# Mutations in a minibinder against an actinomycete carrier domain

A serine in an Asp-Ser-Met motif, where carrier domains typically bear their phosphopantetheine arm, marked the edge of the site. The target was a carrier domain-containing protein from Actinomycetes, and the binder was an 84-residue minibinder. All structures and binding effects were model predictions, and experiments might show otherwise.

Target sequence: MSATTPAPVASSAPWDPRFEQVLRGALRLLSPGDVLAPDTCLSAAGMDSMSTIDTLMQLEDIYEVTFPDDRLTGETFATPGALWAVLGELRAAG

Starting binder: SPARFYMDVEAGDRTVRVAVGVRYSKDTVDVYAMDNDHLVRLKNVNPGNTIVIEALEDGSLEVREVDKDGNVVQAVVRKRKAAQ

Predicted complex (target, then binder):
Amino acid sequence: MSATTPAPVASSAPWDPRFEQVLRGALRLLSPGDVLAPDTCLSAAGMDSMSTIDTLMQLEDIYEVTFPDDRLTGETFATPGALWAVLGELRAAG
Amino acid sequence: SPARFYMDVEAGDRTVRVAVGVRYSKDTVDVYAMDNDHLVRLKNVNPGNTIVIEALEDGSLEVREVDKDGNVVQAVVRKRKAAQ
């Protein structure tokens, strides 16, 4: 189930559905029944250099942000929680 | 839509596989390059210029935009000390 913007209600995921859709598209080794958790290791779930680039480009388009150079790091793309946290910072700054 | 491909870049005795992504917008071109340890981005690339990707001997990844006269228009070097 989803939450609406004017009165946000927590969804079943800690991030909005479009973020999860982008990540699941990049995670070739994640089964449909697997939970995508904030601490899921993205590389172990199949994210590689190419899908990292693709994920970055998609997120910048969807959320209309630009990741600063100092956040283009392995730590940022290590887990969904880390990536979502950086994205949230960029959205708040905009 | 983005163009994506791999290229092999030599760093001394090693070959580094670099993933490359090119994002085309109406007025801008951005280029992303990533090896196992580094992600580098050049923004606002002129479509008529050449992109040179180089793995440096110290393990850095450098991406340069070069015009038709050989002038470097911009360059980005991955700033972290990540090994390989």
């Amino acid at each position: 189930m989803s939450a609406t913007t004017p009165a946000p209600v927590a969804s079943s995921a800690p991030w909005d559905p479009r973020f999860e859709q982008v990540l699941r598209g990049a995670l070739r080794l994640l089964s449909p029944g697997d939970v995508l958790a904030p601490d899921t290791c993205l590389s172990a779930a199949g994210m590689d250099s190419m899908s990292t680039i693709d994920t970055l480009m998609q997120l910048e388009d969807i959320y209309e942000v630009t990741f600063p150079d100092d956040r283009l790091t392995g730590e940022t793309f290590a887990t969904p929680g880390a990536l979502w946290a950086v994205l949230g910072e960029l959205r708040a700054a905009g | 839509s983005p163009a994506r491909f791999y290229m092999d870049v030599e760093a001394g005795d090693r070959t580094v596989r670099v993933a490359v992504g090119v994002r085309y917008s109406k007025d801008t071109v951005d280029v992303y390059a990533m090896d196992n340890d580094h992600l580098v981005r050049l923004k606002n690339v002129n479509p008529g210029n050449t992109i040179v990707i180089e793995a440096l001997e110290d393990g850095s990844l450098e991406v340069r935009e070069v015009d038709k006269d050989g002038n470097v228009v911009q360059a980005v070097v991955r700033k972290r000390k990540a090994a390989q």

Every mutation was made in the binder, and each variant was built on and compared with the current lead, the best design at that point.

## 1. p.Val73Leu

Val73, on strand 7, had no persistent target contact. The modeled mutation appeared to leave binding unaffected. Leucine also stayed clear of the target, and the starting design remained the lead.

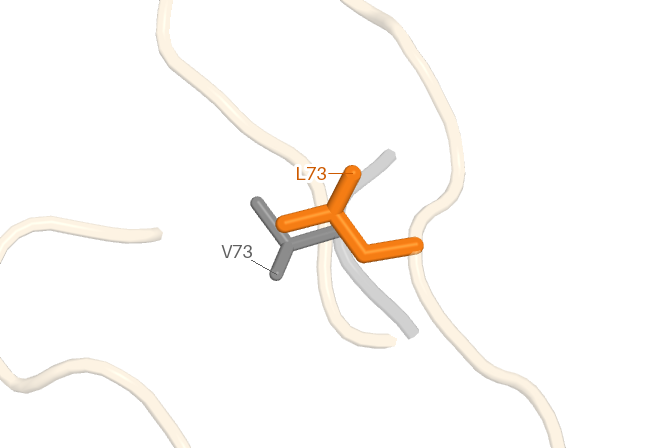
The p.Val73Leu site, with the old side chain gray, the new one orange and no target residue (blue in other close-ups) near enough to draw. Each close-up shows one of several predicted models, with close polar atoms joined by dashes; the text follows the consensus of the predictions, so the two can differ.

## 2. p.Ala19Asp + p.Arg23Gln

On strand 2, Ala19 lay against target Ser49 and Met50, while Arg23 touched target Met57 and formed salt bridges with Glu60 and Asp61. The predicted outcome was a large loss. No reliable binding arrangement emerged. Burying a carboxylate or removing the salt bridges could each have been responsible.

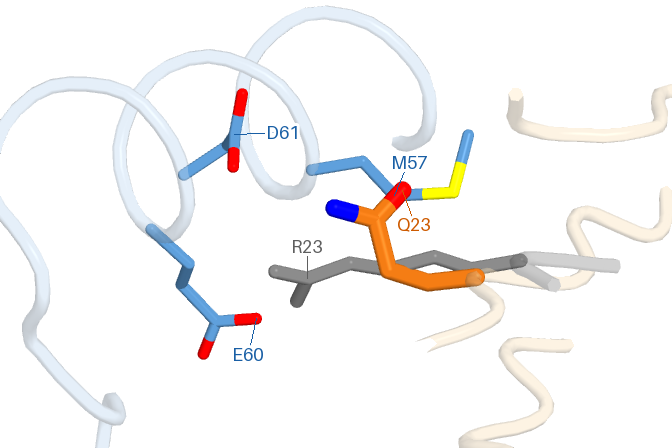
Mutation p.Arg23Gln with target Met57, Glu60 and Asp61.

## 3. p.Tyr32Phe

Tyr32, on strand 3, rested on target Ile53, Leu56 and Met57 and hydrogen-bonded to Glu60. The mutation was a predicted improvement and entered the lead. Phenylalanine kept the nonpolar contacts without the hydrogen bond, while binder Arg23 lost target Asp61 and binder Lys43 left target Thr66. The hydroxyl may have cost more to strip of water than its bond repaid.

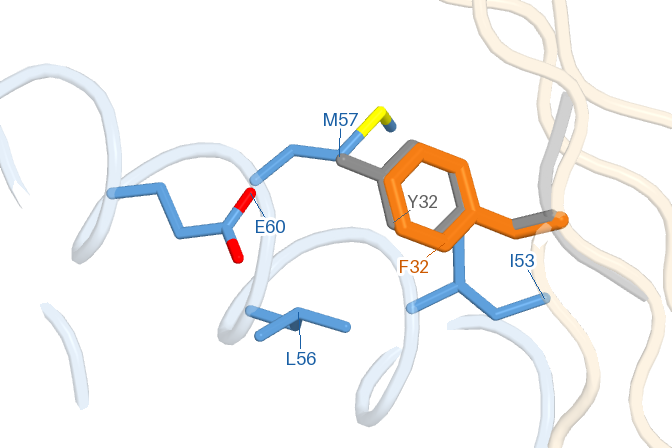
Mutation p.Tyr32Phe with target Ile53, Leu56, Met57 and Glu60.

## 4. p.Arg4Glu + p.Arg78Thr

Arg4, on strand 1, contacted target Met50 and paired with Asp54, and Arg78, on strand 7, paired with target Asp69. With both replaced, the modeled binder plausibly bound about as well, and the lead was unchanged. Glu4 still touched target Met50 but brought a like charge near Asp54, and Thr78 made no lasting contact. Neither salt bridge seemed essential.

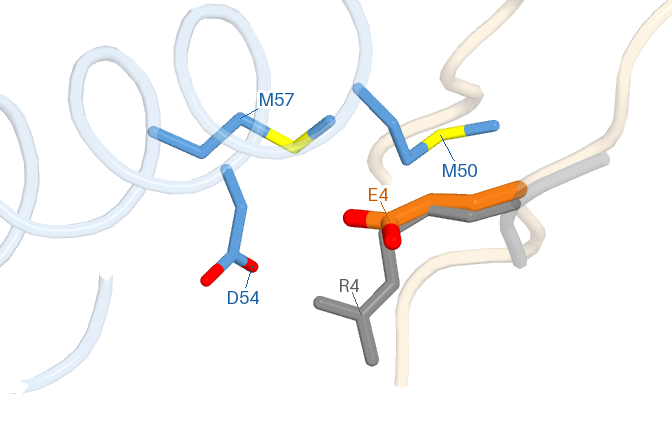
Mutation p.Arg4Glu with target Met50, Asp54 and Met57.

## 5. p.Asn36Ile + p.Arg78Ile

Loop residue Asn36 grazed target Ser49, and Arg78 was paired with target Asp69. The predictions placed this variant below the current lead. Ile36 remained peripheral and Ile78 lost contact, while binder Arg41 gave up target Asp69 and binder Leu39 gained target Ile53. Neither mutation could be singled out, although Arg78 had been replaced without net cost in variant 4.

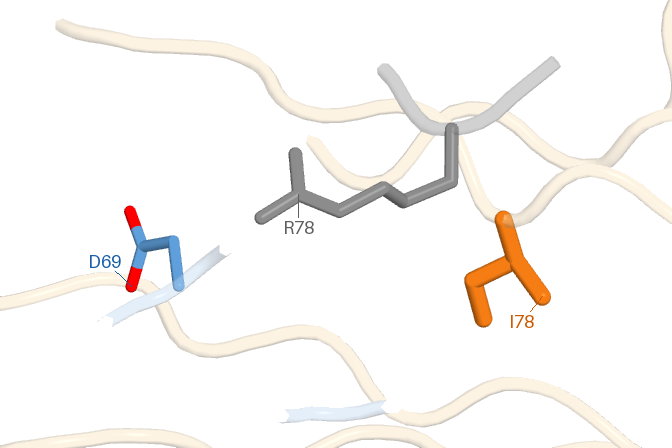
Mutation p.Arg78Ile with target Asp69.

## 6. p.Arg4Leu

Arg4 lay along target Met50 and Asp54, forming a salt bridge with the latter. With leucine present, predicted binding was enhanced, and this variant became the lead. Leu4 retained contact with both residues and added target Ile53 and Met57. Broader nonpolar coverage of the helix probably outweighed an exposed ion pair.

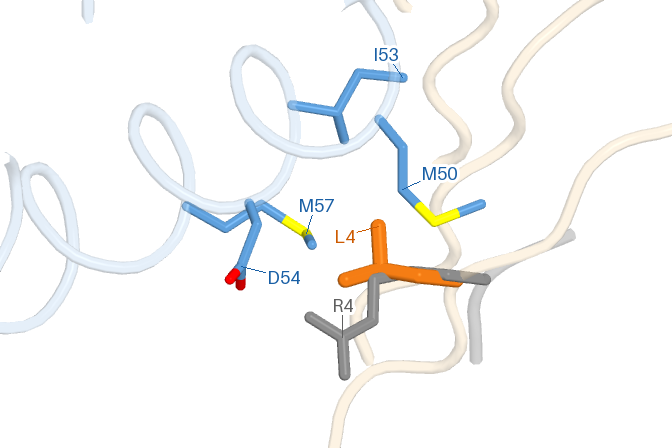
Mutation p.Arg4Leu with target Met50, Ile53, Asp54 and Met57.

## 7. p.Arg41Lys

Arg41, on strand 4, formed salt bridges with target Glu60 and Asp69, hydrogen-bonded to the Phe67 backbone and touched Leu72. Modeling lysine here appeared to leave binding unchanged, so arginine stayed. Lys41 preserved everything except the Asp69 bridge, suggesting that either long, positive side chain could serve.

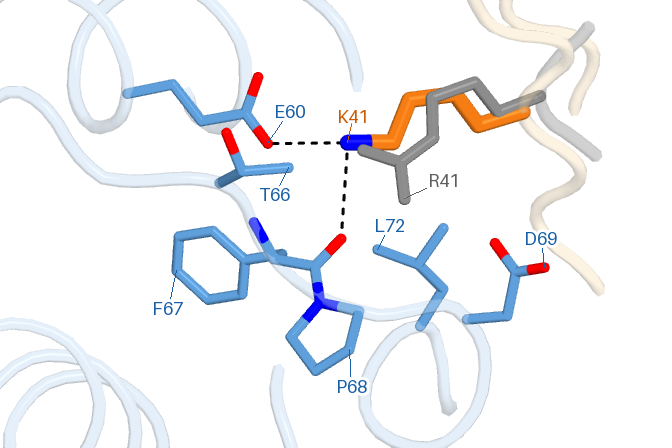
Mutation p.Arg41Lys with target Glu60, Phe67, Asp69, Leu72 and their neighbors.

## 8. p.Phe32Lys

Phe32 covered target Ile53, Leu56 and Met57. Relative to the current lead, the computed outcome was a heavy loss. Lysine touched the same residues and paired with target Glu60, which binder Arg23 relinquished, while binder Arg78 gained a hydrogen bond to the target Leu72 backbone. Exchanging one salt bridge for another probably could not offset placing a charge on a hydrophobic patch.

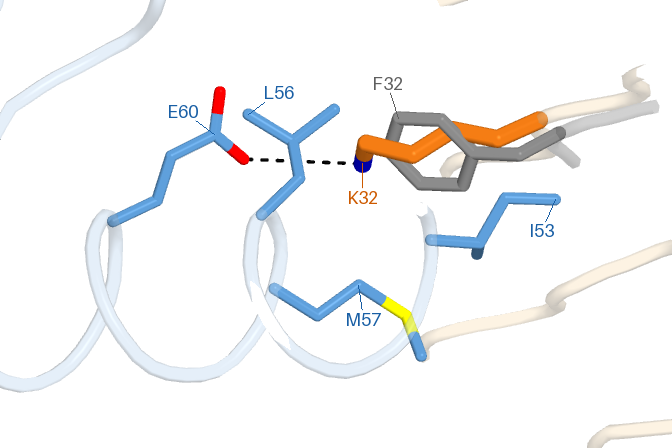
Mutation p.Phe32Lys with target Ile53, Leu56, Met57 and Glu60.

## 9. p.Ala19Asn

Ala19 presented its methyl group to target Ser49 and Met50. In predicted binding, asparagine was a large step backward. It kept those neighbors, but binder Asp35 lost its backbone hydrogen bond to target Ser49, binder Leu4 left target Met57 and binder Arg41 lost target Asp69. Binder Arg78 gained contact with target Leu72. A larger, polar group probably disturbed the close fit, as aspartate may have in variant 2.

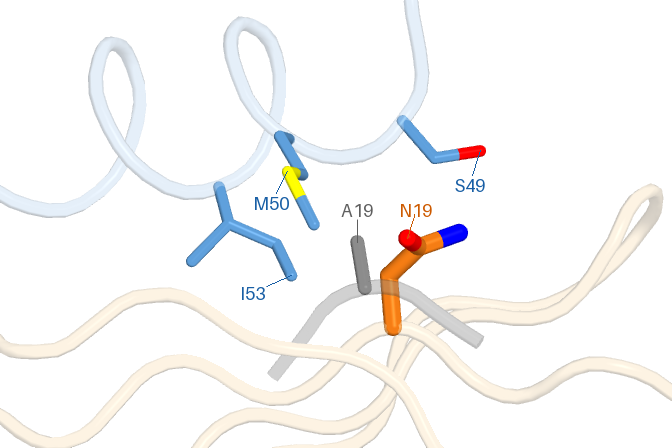
Mutation p.Ala19Asn with target Ser49, Met50 and Ile53.

## 10. p.Phe32Met

The Phe32 ring spanned target Ile53, Leu56 and Met57. With methionine in place, the model suggested weaker binding. Met32 no longer reached target Leu56, while binder Leu39 gained target Ile53 and binder Arg41 lost target Asp69. The flexible chain probably filled the patch less completely than a ring, although it was less damaging than lysine.

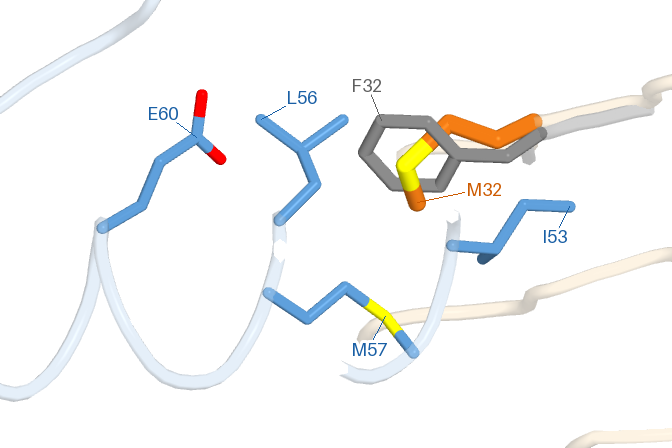
Mutation p.Phe32Met with target Ile53, Leu56, Met57 and Glu60.

## 11. p.Met34Ile

Met34, on strand 3, nestled against target Ser49, Thr52 and Ile53. The mutation was predicted to make the binder far inferior to the current lead. Isoleucine missed target Thr52, and neighboring binder Asp35 lost its backbone bond to target Ser49. A shorter side chain branching near the backbone apparently fitted this space poorly.

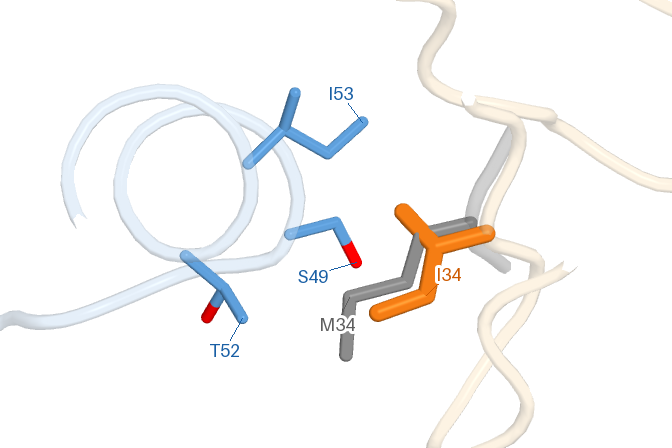
Mutation p.Met34Ile with target Ser49, Thr52 and Ile53.

## 12. p.Gly21Leu

Gly21, on strand 2, only brushed target Ile53. In the presence of leucine, computed binding was sharply diminished. The binder could no longer be placed with confidence. The absence of a side chain had probably left room for the target helix to approach the sheet.

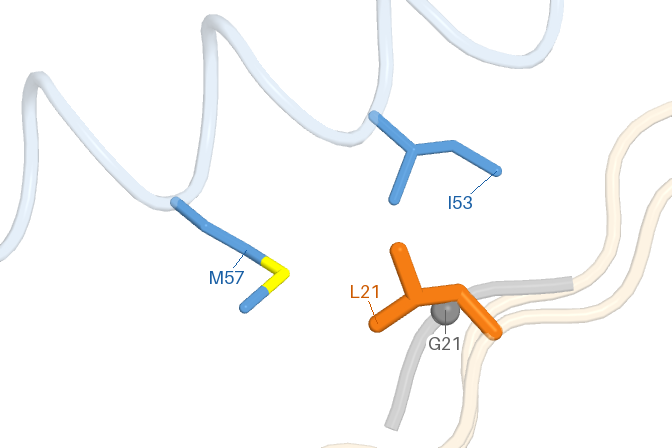
Mutation p.Gly21Leu with target Ile53 and Met57.

## 13. p.Asn36Thr

Asn36 made only glancing contact with target Ser49. The modeled threonine had no evident effect on binding and was not retained. It was equally peripheral, consistent with a loop position contributing little directly.

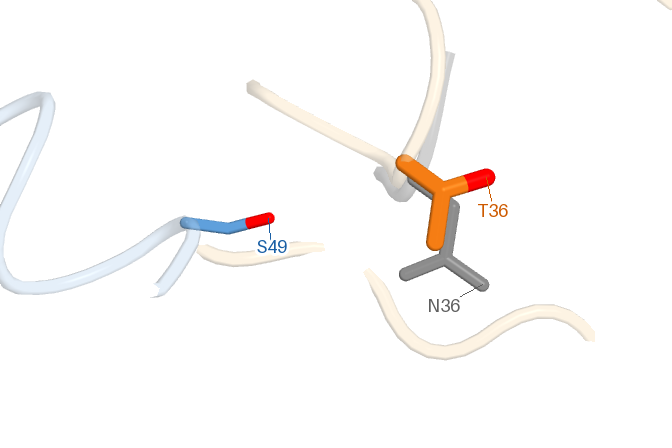
Mutation p.Asn36Thr with target Ser49.

## 14. p.Tyr6Lys + p.Phe32Met

Tyr6, on strand 1, lay on target Met50, and Phe32 on target Ile53, Leu56 and Met57. The predicted result was a large loss. Lys6 still touched target Met50, and the other contact changes repeated those of variant 10. Because p.Phe32Met alone had cost less, lysine probably added to the penalty by covering the target methionine less well than an aromatic ring.

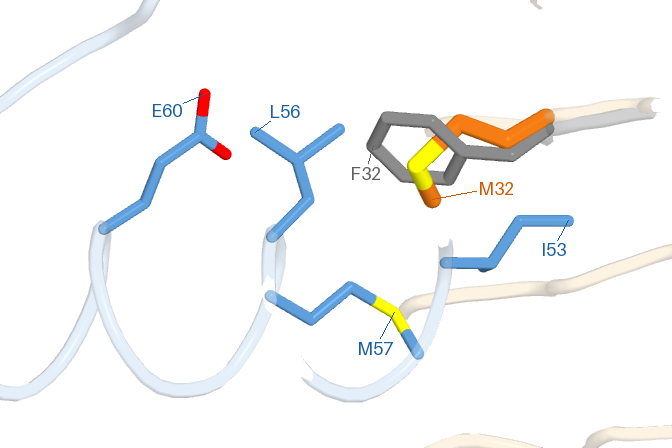
Mutation p.Phe32Met, from the double variant, with target Ile53, Leu56, Met57 and Glu60.

## 15. p.Leu4Val + p.Met34Phe

Leu4 contacted target Met50, Ile53, Asp54 and Met57, while Met34 met target Ser49, Thr52 and Ile53. The pair was a predicted step back from the current lead. Val4 fell short of target Asp54 and Met57. Phe34 kept methionine's partners, but binder Asp35 lost its bond to target Ser49. New contacts from binder Tyr6 to target Ser49 and binder Leu39 to target Leu56 apparently did not compensate. Either mutation could have contributed.

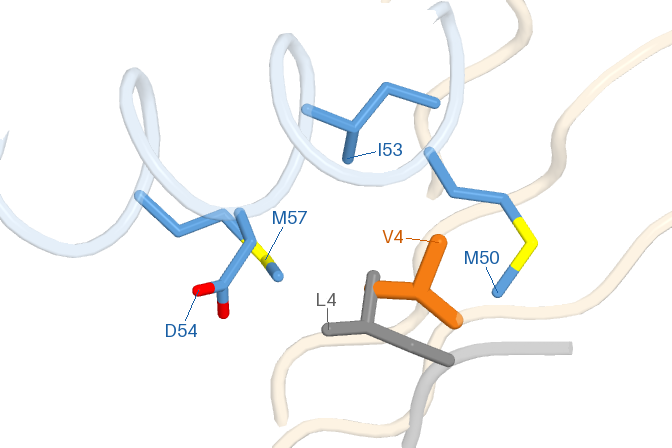
Mutation p.Leu4Val with target Met50, Ile53, Asp54 and Met57.

## 16. p.Leu4His

Leu4 stretched across the target helix from Met50 to Met57. With histidine there, the modeled binder plausibly bound less well. His4 touched only target Met50, although binder Arg78 gained a bond to the target Leu72 backbone. The polar ring presumably forfeited leucine's nonpolar coverage.

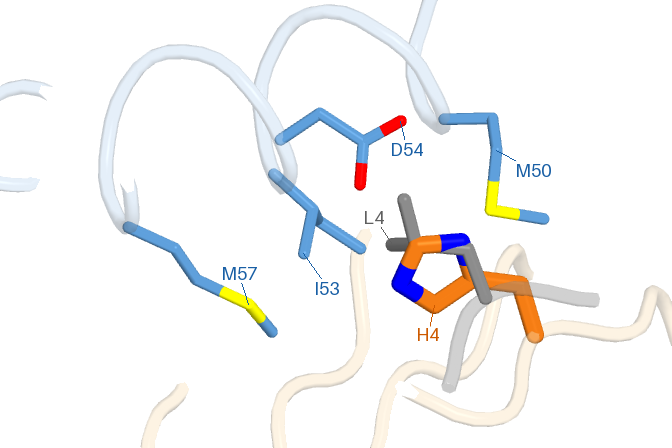
Mutation p.Leu4His with target Met50, Ile53, Asp54 and Met57.

## 17. p.Val20Leu

Val20, on strand 2, had marginal contact with target Ile53. Predictions put this variant on par with the current lead, which was kept. Leucine's contact was just as slight. Since strand side chains alternate sides, position 20 probably pointed away from the face bearing Ala19 and Gly21.

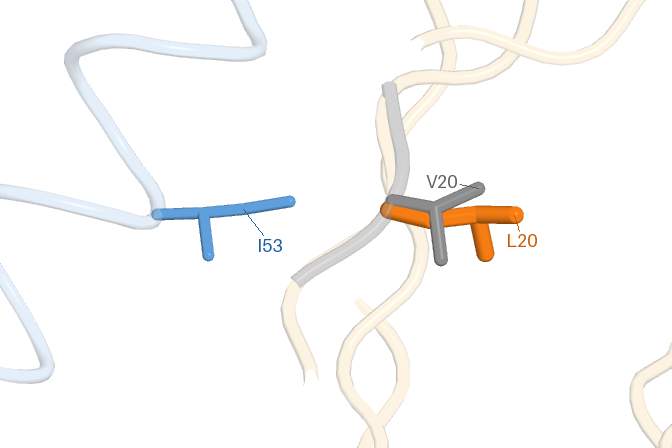
Mutation p.Val20Leu with target Ile53.

## 18. p.Val29Ala + p.Ala55Val

Neither Val29, on strand 3, nor Ala55, on strand 5, had persistent target contact. With both mutations present, predicted binding was enhanced, and the variant became the lead. The new residues also stayed off the target, and binder Arg41 lost target Asp69 and Leu72. These contacts did not explain the gain. Repacking within the binder was possible, but neither mutation was tested alone.

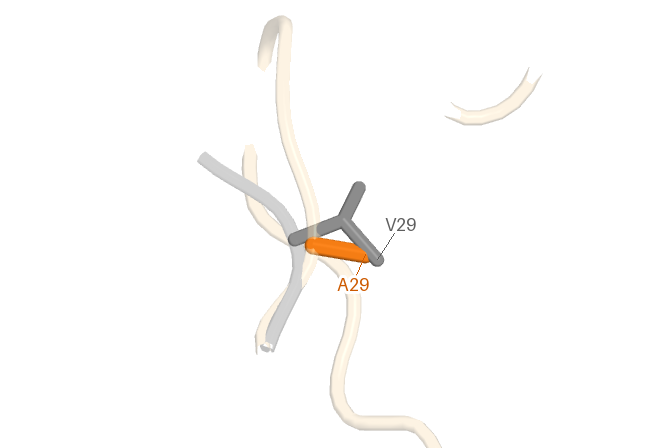
The p.Val29Ala site, with no target residue near enough to draw.

## Final design and requirements of the site

Variant 18 was the best design overall, carrying p.Arg4Leu + p.Val29Ala + p.Tyr32Phe + p.Ala55Val. It was predicted to bind far better than the starting design, with a confidently modeled interface.

Final binder: SPALFYMDVEAGDRTVRVAVGVRYSKDTADVFAMDNDHLVRLKNVNPGNTIVIEVLEDGSLEVREVDKDGNVVQAVVRKRKAAQ

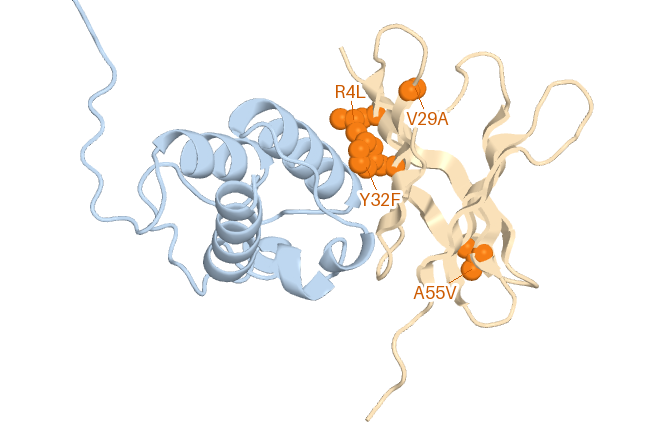
The final complex, with the target pale blue, the binder pale orange and side chains that differed from the start as orange spheres.

The predictions favored close, nonpolar coverage of target Met50, Ile53, Leu56 and Met57. On the binder, this meant leucine at position 4, phenylalanine at 32 and probably an aromatic residue at 6. Methionine was preferred at 34, beside the backbone hydrogen bond from Asp35 to target Ser49. Small residues, alanine at 19 and glycine at 21, appeared to let the sheet approach the helix.

At the rim, the favored design kept binder Arg23 and Arg41 paired with target Glu60. Position 41, where lysine also served, additionally bonded to the target Phe67 backbone, and binder Leu39 covered target Leu72. Salt bridges to target Asp54, Asp61 and Asp69 appeared dispensable.

The predictions argued against bulk at binder positions 19 and 21, isoleucine at 34, histidine at 4, and a charged or flexible replacement for the ring at 32, even one that formed a new salt bridge.